Student: What surface of the target does the binder cover? The target is the ribosomal protein bS18-alanine N-acetyltransferase from Candidatus Firestonebacteria.

Target sequence: MLEIAKMLESDVDSVAALEANVFTLPWSRALILKDIKENNSARFFTAREDNLLVGYGGFWLLQDEMNIVNIAVHPEHRKKGLGKQLLKHLLTEGLKEGAKFATLDVRVNNTAAKKLYESAGFILIAVRKKYYTDNQEDALVMWLNPIKL

Starting binder, a 93-residue minibinder: MKEKIKVKMKKMIDEKEMEFSFELEGHNVDVDVYVTEDEDGEEILNVDAYVYDEDGNFVDEESSQKKYFEFDEEYNIEKGIMLAYKVLRRRRQ

The two are predicted to dock like this:
Amino acid sequence: MLEIAKMLESDVDSVAALEANVFTLPWSRALILKDIKENNSARFFTAREDNLLVGYGGFWLLQDEMNIVNIAVHPEHRKKGLGKQLLKHLLTEGLKEGAKFATLDVRVNNTAAKKLYESAGFILIAVRKKYYTDNQEDALVMWLNPIKL
Amino acid sequence: MKEKIKVKMKKMIDEKEMEFSFELEGHNVDVDVYVTEDEDGEEILNVDAYVYDEDGNFVDEESSQKKYFEFDEEYNIEKGIMLAYKVLRRRRQ
Repeated sequence: MLEIAKMLESDVDSVAALEANVFTLPWSRALILKDIKENNSARFFTAREDNLLVGYGGFWLLQDEMNIVNIAVHPEHRKKGLGKQLLKHLLTEGLKEGAKFATLDVRVNNTAAKKLYESAGFILIAVRKKYYTDNQEDALVMWLNPIKL
Repeated sequence: MKEKIKVKMKKMIDEKEMEFSFELEGHNVDVDVYVTEDEDGEEILNVDAYVYDEDGNFVDEESSQKKYFEFDEEYNIEKGIMLAYKVLRRRRQ
């Protein structure tokens, strides 16, 4: 049974381990902890199956705007709709706090993430050239306005 | 409870311009807010955040442009902070 819950400090070790399985340049434990403790706009959530962390996601909230900053699913649990369930949870939580539209940046070559967002109704509105400094990759700027579930 | 970021206001011109700074995660951030016009005379709110490390070296910048806005000091400050977080988190991807 999938359980999605607010990310707590006690989750940070598990999230850091998941980061290492998902990204070549994962966020450190310290950076994850810092974001959840100190960034007042941050809203992060864990996804667990049978107490195993299988994904996480989050957004930053500014008044009626939410910026989705991450949706990560453990590689061994992909293609089960977990990304879609996480995205729906984030949009639901944003709506509860007064968000009216959602934005995000995604790597141009991350076709799986792009398809996920398009299936939820996000549209491409801009391209940011050389946005990602590690490899000079372009970012797609995507927008969902209004948020509809 | 997350601790509020202390903002130092450097310049304010009513409904047209703000300049402020703050510290975030060991970095100094300078933010410029200013209003420009597009070719049709429609006002554009610009928020530019410049991030420097503790030694004063430029790290990176982020910006936002918005039409159909109300000039709102609290929104502009919060947007500047969000843009600084965007810089500091961008390296992971």

Tutor: The binder's helix lies across target Trp27, Trp60 and Leu62, a hydrophobic patch bordered by acidic Asp35, Glu65 and Asp105. All structures and binding outcomes here are computational estimates, and none has been measured. Each candidate mutates the baseline, the best binder so far.

Student: Does Lys86Asn with Arg92Leu and Gln93Tyr bind more tightly or more loosely than the start?

Tutor: Much more loosely, by prediction. Helix position 86 loses its salt bridge to target Asp105 and its packing on Trp60, while the new tail residues only graze the target. The start remains the baseline.

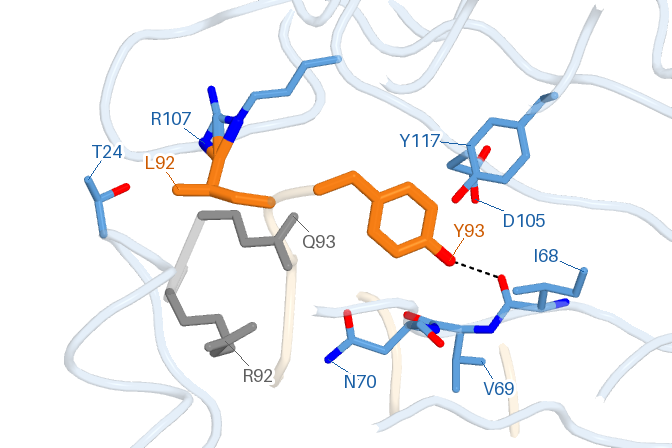
Arg92Leu and Gln93Tyr near target Thr24 and Asn70, with old side chains gray, new ones orange and target residues blue. In every panel, a dashed line is a polar contact in that particular model; the discussion ignores those that don't recur across predictions.

Student: Do Glu3Lys, Tyr85Arg and Gln93Met make the association less stable?

Tutor: No, it is predicted to become more stable, and this becomes the baseline. On the helix, Arg85 keeps tyrosine's packing on target Asn39 and Trp60, and hydrogen-bonds to Asn39 instead of the Glu38 backbone. Lys3 brushes target Glu38, and Met93 makes no lasting contact. More positive charge may suit this acidic stretch, but no single mutation can take the credit.

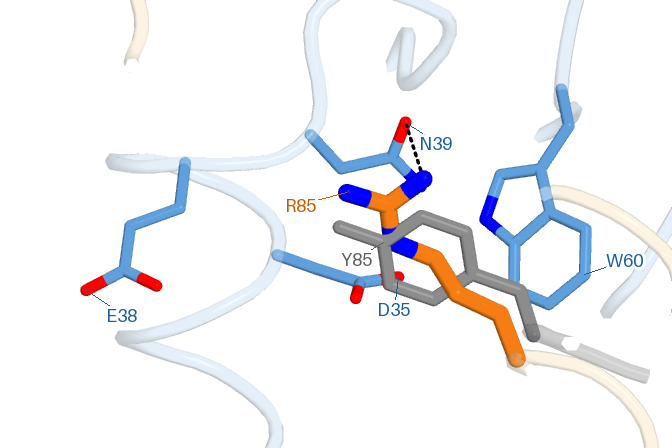
Tyr85Arg beside target Asp35, Glu38, Asn39 and Trp60.

Student: What do Tyr75Arg, Arg85Asp and Arg90Leu do to complex formation?

Tutor: It is predicted to be disfavoured. Asp85 gives up arginine's contacts and sits near target Asp35, probably repelling it. That may outweigh the salt bridge that Arg75, also on the helix, makes with target Glu65. Leu90 shifts from target Tyr131 to Leu25 and Trp27.

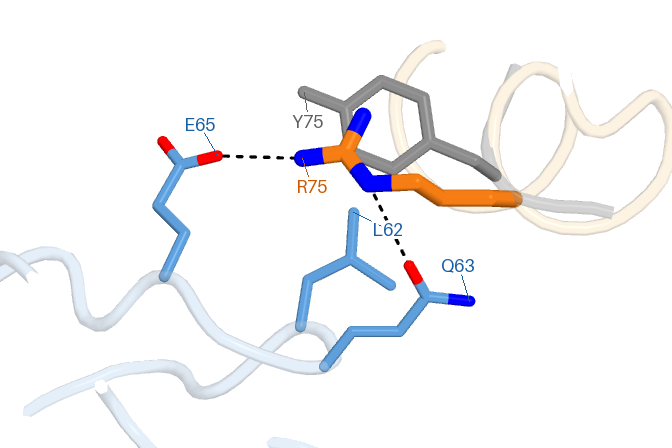
Tyr75Arg with target Leu62, Gln63 and Glu65.

Student: How would you characterise Glu78Ser with Arg89Val?

Tutor: Impaired binding is predicted. Both shorten helix side chains. Val89 still meets target Trp27 and Trp60 but loses Leu31 and the Asp35 salt bridge, and Ser78 scarcely reaches target Leu62.

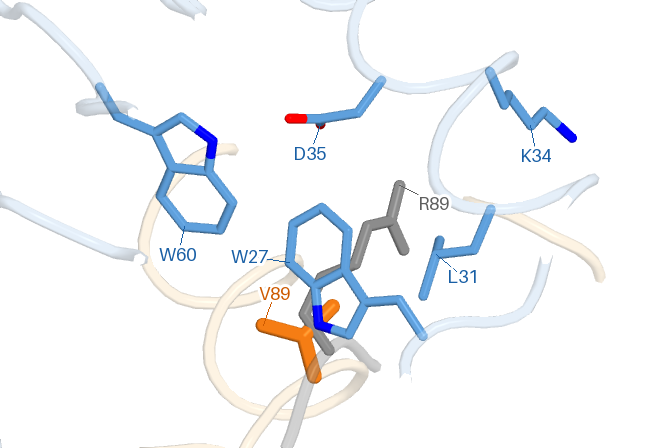
Arg89Val among target Trp27, Leu31, Asp35 and Trp60.

Student: Is binding tighter or looser with Asp60Asn and Arg91Asn?

Tutor: Tighter in the prediction, so both carry forward into a new baseline. Arg91 only grazed target Leu25, whereas Asn91 hydrogen-bonds to target Arg107, Thr133 and Asp134. Its neighbour Arg92 gains a salt bridge to target Glu19 and packs on Phe23, suggesting that the short amide helps seat the whole tail. Binder Asn60, on a strand, just brushes target Thr133, and its share is unknown.

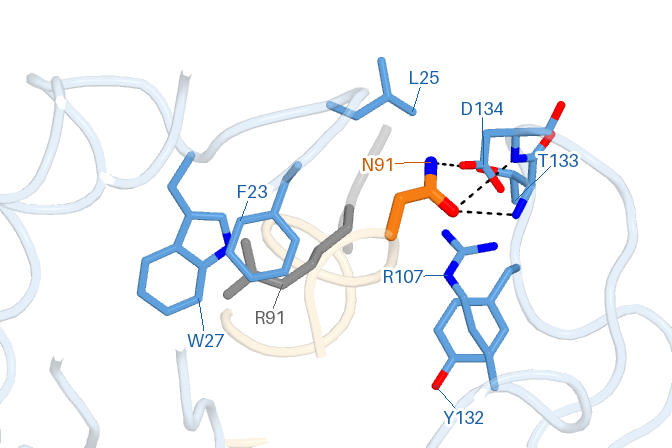
Arg91Asn with target Arg107, Thr133 and Asp134.

Student: Do Asn91Arg and Met93Gln destabilise the association?

Tutor: Yes, it is computed to be less stable. Restoring these starting residues removes the hydrogen bonds at 91, along with the packing on target Trp60 and Val69 that Met93 has in this baseline. That supports a role for the tail without separating the two positions.

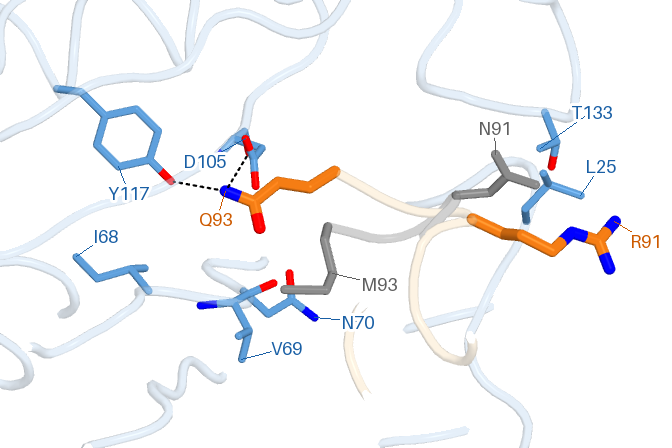
Asn91Arg and Met93Gln near target Val69 and Thr133.

Student: What is the forecast for Glu62Met with Arg92Tyr?

Tutor: Complex formation is predicted to be disfavoured. On its strand, Met62 packs on target Arg128 and Tyr131 but cannot reproduce glutamate's salt bridge and hydrogen bond. Tyr92 keeps target Pro26 and Trp27 yet loses Glu19 and Tyr56. Packing alone seems a poor substitute for those polar pairings.

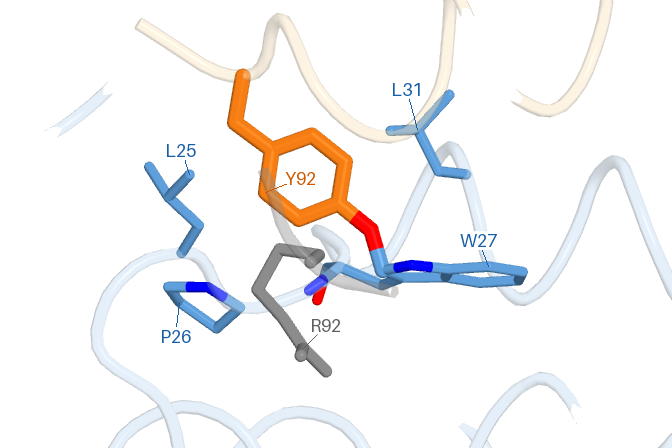
Arg92Tyr against target Pro26, Trp27 and Leu31.

Student: And the binding outcome of Leu88Met with Arg89Lys?

Tutor: Impaired, according to the model. Lys89 keeps the charge but hydrogen-bonds to the target's Val69 backbone, leaving Asp35 and Leu31. Arginine's reach and broad guanidinium group may matter, then. Helix position 88 has little or no contact either way.

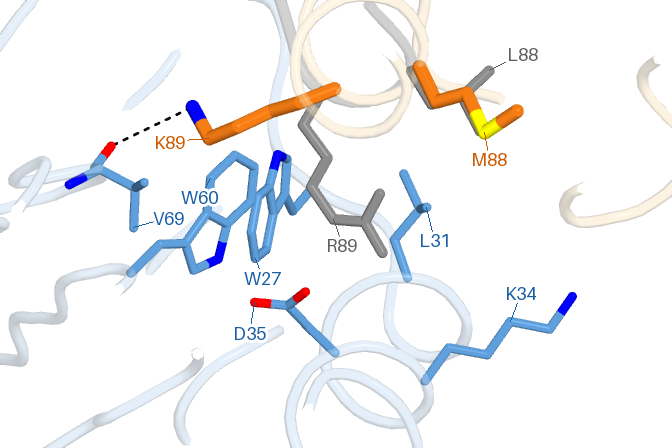
Leu88Met and Arg89Lys near target Trp27, Asp35, Trp60 and Val69.

Student: Do Lys79Arg, Asn91Gln and Arg92Glu tighten or loosen binding?

Tutor: They are predicted to loosen it greatly. Arg79 preserves the helix's contacts with target Leu62 and Glu65, so suspicion falls on the tail. Gln91, just a methylene longer, loses asparagine's hydrogen bonds, and Glu92 abandons target Glu19 and the nearby aromatics for Leu31.

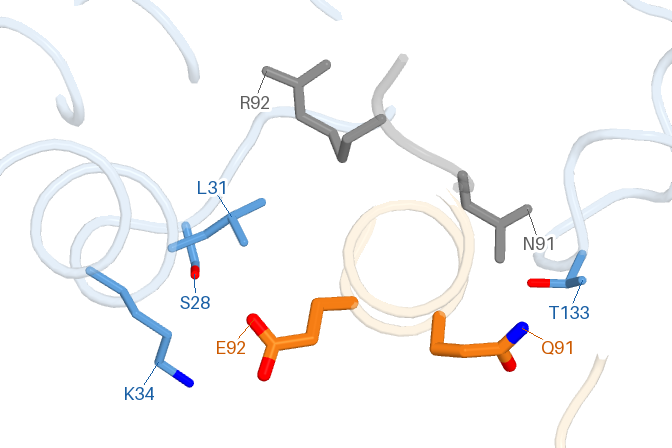
Asn91Gln and Arg92Glu near target Leu31 and Thr133.

Student: Is the association less stable with Glu62Gln, Tyr75Leu and Arg85Asn?

Tutor: Yes, far less by prediction. Each removes polar contacts with the target: Gln62 loses the Arg128 salt bridge, Leu75 the hydrogen bond to Glu65, and Asn85 those to Glu38 and Asn39. Some packing survives at each position, apparently too little to compensate.

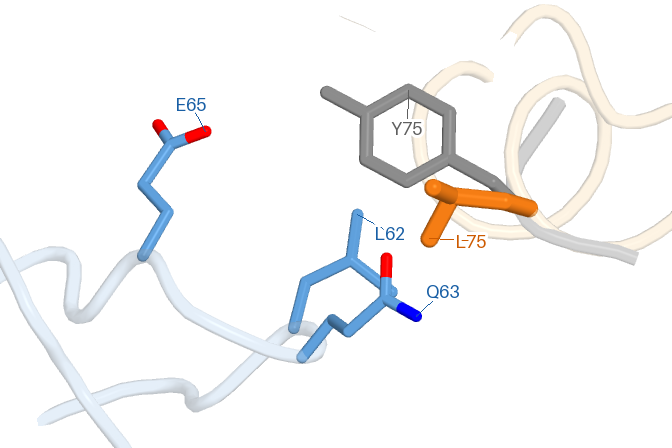
Tyr75Leu with target Leu62, Gln63 and Glu65.

Student: How does complex formation fare with Glu25Asp, Arg85Glu and Arg89Asn?

Tutor: The prediction disfavours it. Asn89 hydrogen-bonds to target Trp27 but forfeits the Asp35 salt bridge, while Glu85 puts a negative charge near that same aspartate. Asp25, in a binder loop, still rests on target Lys34.

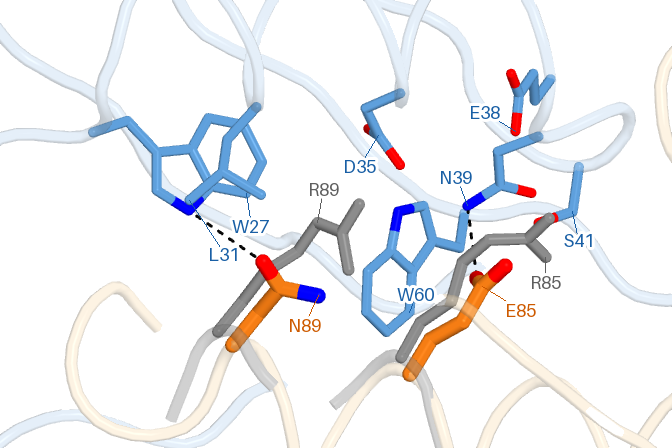
Arg85Glu and Arg89Asn near target Trp27, Asp35 and Trp60.

Student: How would you describe binding with Lys66Tyr and Met82Ile?

Tutor: Impaired, as modelled. Strand position 66 loses its salt bridge to target Glu65. On the helix, Met82 spans target Trp60 and Leu62, while the shorter, branched isoleucine reaches only Leu62.

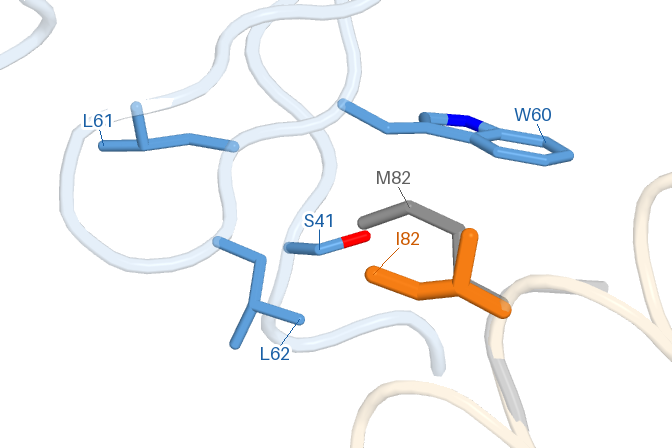
Met82Ile beside target Trp60 and Leu62.

Student: Does Lys3Ala with Arg85Ser bind more tightly or more loosely?

Tutor: More loosely, the model says. Ser85 touches target Trp60 but is probably too short to hydrogen-bond with Glu38 and Asn39. Lys3 had little contact to lose, although neighbouring binder Lys2 also slips off target Ile36, Lys37 and Glu38.

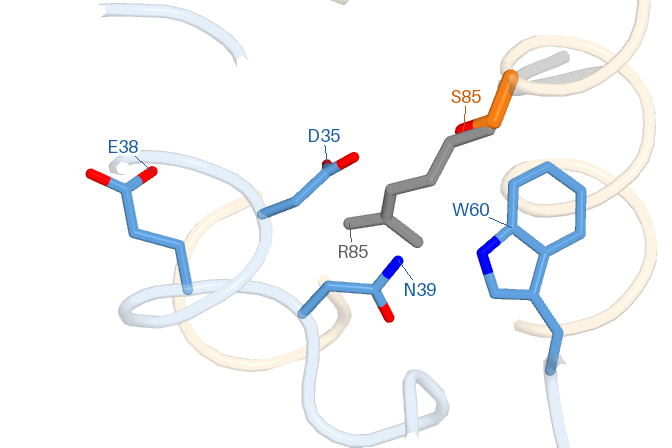
Arg85Ser with target Glu38, Asn39 and Trp60.

Student: Do Lys66Asn, Met82Phe and Lys86Arg reduce the stability of the complex?

Tutor: Yes, lower stability is predicted. Phe82 adds packing on target Asn67, and Arg86 keeps Asp105 while hydrogen-bonding to target Asn67 and Tyr131. However, Asn66 loses target Glu65, and the salt bridge from binder Glu62 to target Arg128 disappears. Local gains may be costing contacts elsewhere.

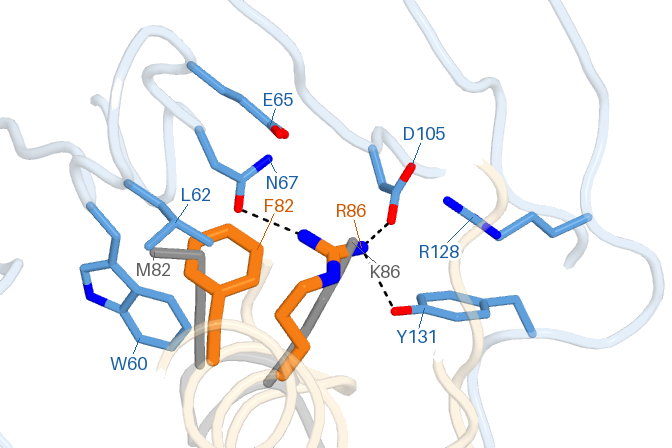
Met82Phe and Lys86Arg among target Trp60, Asn67, Asp105 and Tyr131.

Student: What is expected of Lys2Met, Glu25Ala and Arg90Glu?

Tutor: Complex formation is predicted to be strongly disfavoured. Near the binder's N-terminus, Met2 keeps lysine's packing but not its hydrogen bonds to the backbone of target Ile36 and Asn39. Ala25 leaves target Lys34, Glu90 loses the hydrogen bond to target Tyr131, and binder Asn91 sheds bonds too.

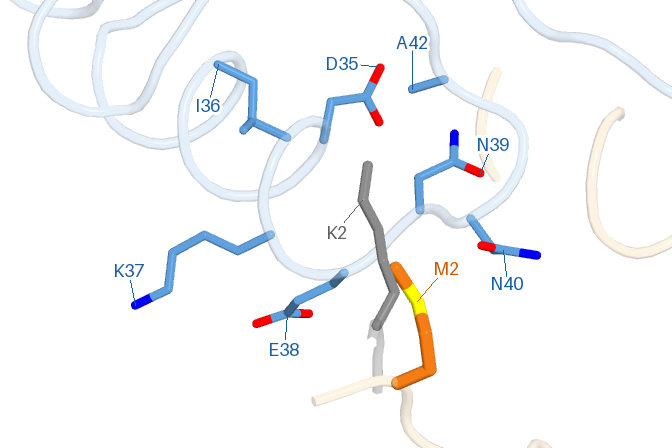
Lys2Met beside target Ile36, Lys37, Glu38, Asn39 and Asn40.

Student: How would you characterise Glu62Val, Arg85Pro and Arg92Leu?

Tutor: Severely impaired binding is predicted, with no reliable placement of the binder, so contacts cannot explain it. Chemically, these mutations remove charged partners for the target, and proline may distort the helix.

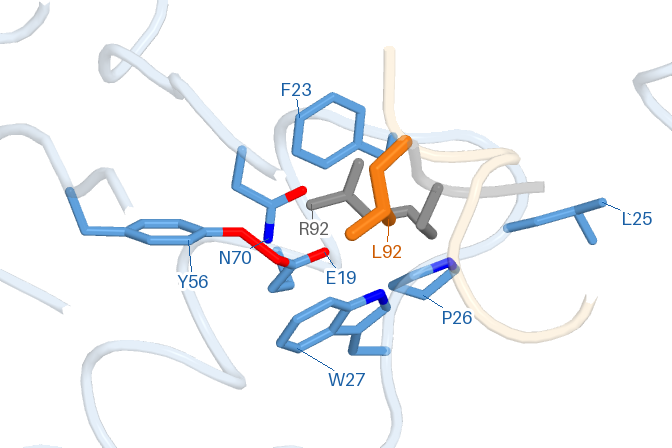
Arg92Leu with target Glu19, Phe23, Trp27 and Tyr56.

Student: Is binding tighter or looser with Glu25Asp, Lys79His and Arg89Lys?

Tutor: Much looser in the prediction. Lys89 again misses target Asp35, this time hydrogen-bonding to Asn70, and His79 loses the salt bridge to target Glu65. Asp25 gains one with target Lys34, but also sits near the like-charged Glu38.

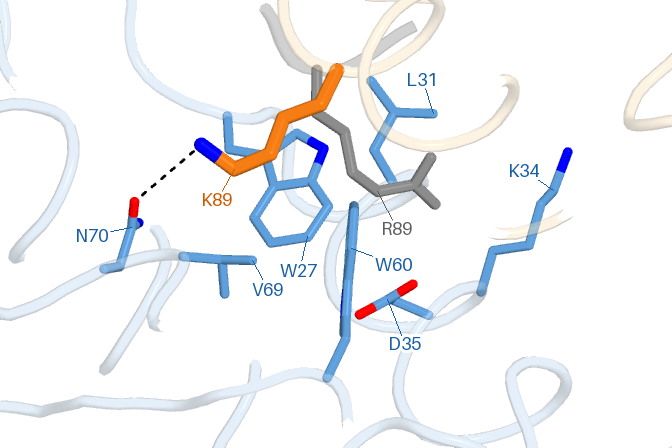
Arg89Lys among target Trp27, Asp35, Trp60 and Asn70.

Student: Does Glu25Asp with Arg92Glu make the association less stable?

Tutor: Yes, it is predicted to be far less stable. Asp25 again pairs with target Lys34, but Glu92 leaves target Glu19 and the aromatics for Leu31. Binder Asn91, though unchanged, loses hydrogen bonds to target Arg107 and Thr133, suggesting that the tail residues hold one another in place.

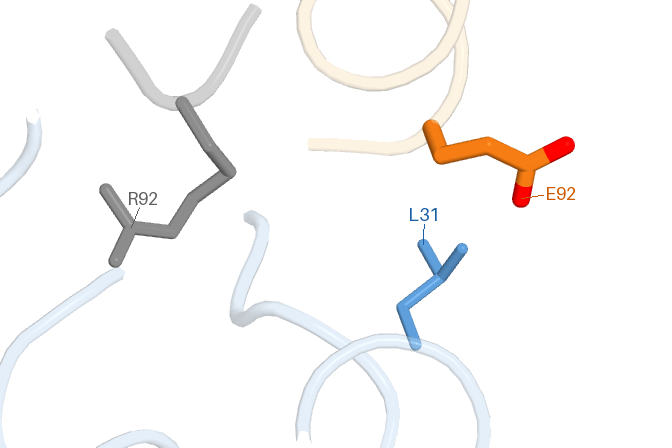
Arg92Glu beside target Leu31.

Student: Which design comes out best overall?

Tutor: The fifth candidate, carrying Glu3Lys, Asp60Asn, Tyr85Arg, Arg91Asn and Gln93Met. It is predicted to bind far better than the start, with a confidently modelled interface.

Final binder: MKKKIKVKMKKMIDEKEMEFSFELEGHNVDVDVYVTEDEDGEEILNVDAYVYDEDGNFVNEESSQKKYFEFDEEYNIEKGIMLARKVLRRNRM

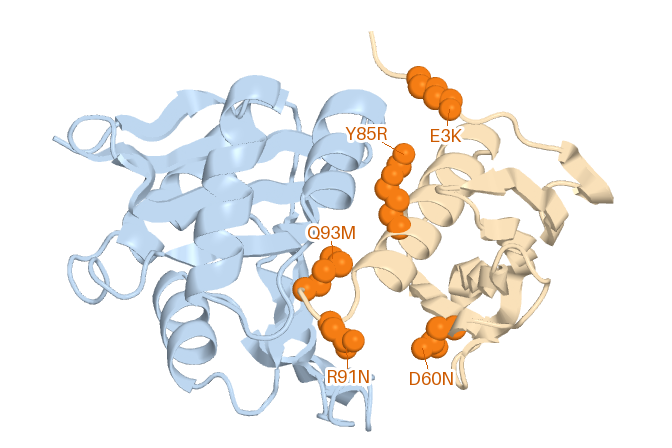
The final complex, with the target pale blue, the binder pale orange and side chains that differ from the start as orange spheres.

Student: So what does this target want from a binder?

Tutor: The predictions favour long helix side chains that both pack and make polar contacts: Arg85 at target Glu38 and Asn39, Arg89 between target Trp27, Trp60 and Asp35, and Tyr75 and Lys79 at target Leu62 and Glu65. Flexible Met82 covers the hydrophobic centre. Binder Glu62, Lys66 and Lys86 pair with target Arg128, Glu65 and Asp105 respectively, while binder Lys2 holds the target backbone at Ile36 and Asn39.

In the tail, they favour Arg90 on target Tyr131, a short amide at 91 for target Thr133 and Asp134, arginine at 92 for target Glu19 and its aromatic neighbours, and methionine at 93 against target Trp60 and Val69.

They argue against acids at 85 or 92, shorter side chains at 85 or 89, even lysine at 89, and trading salt bridges for packing alone. Since every candidate combines mutations, these preferences for individual positions remain inferences.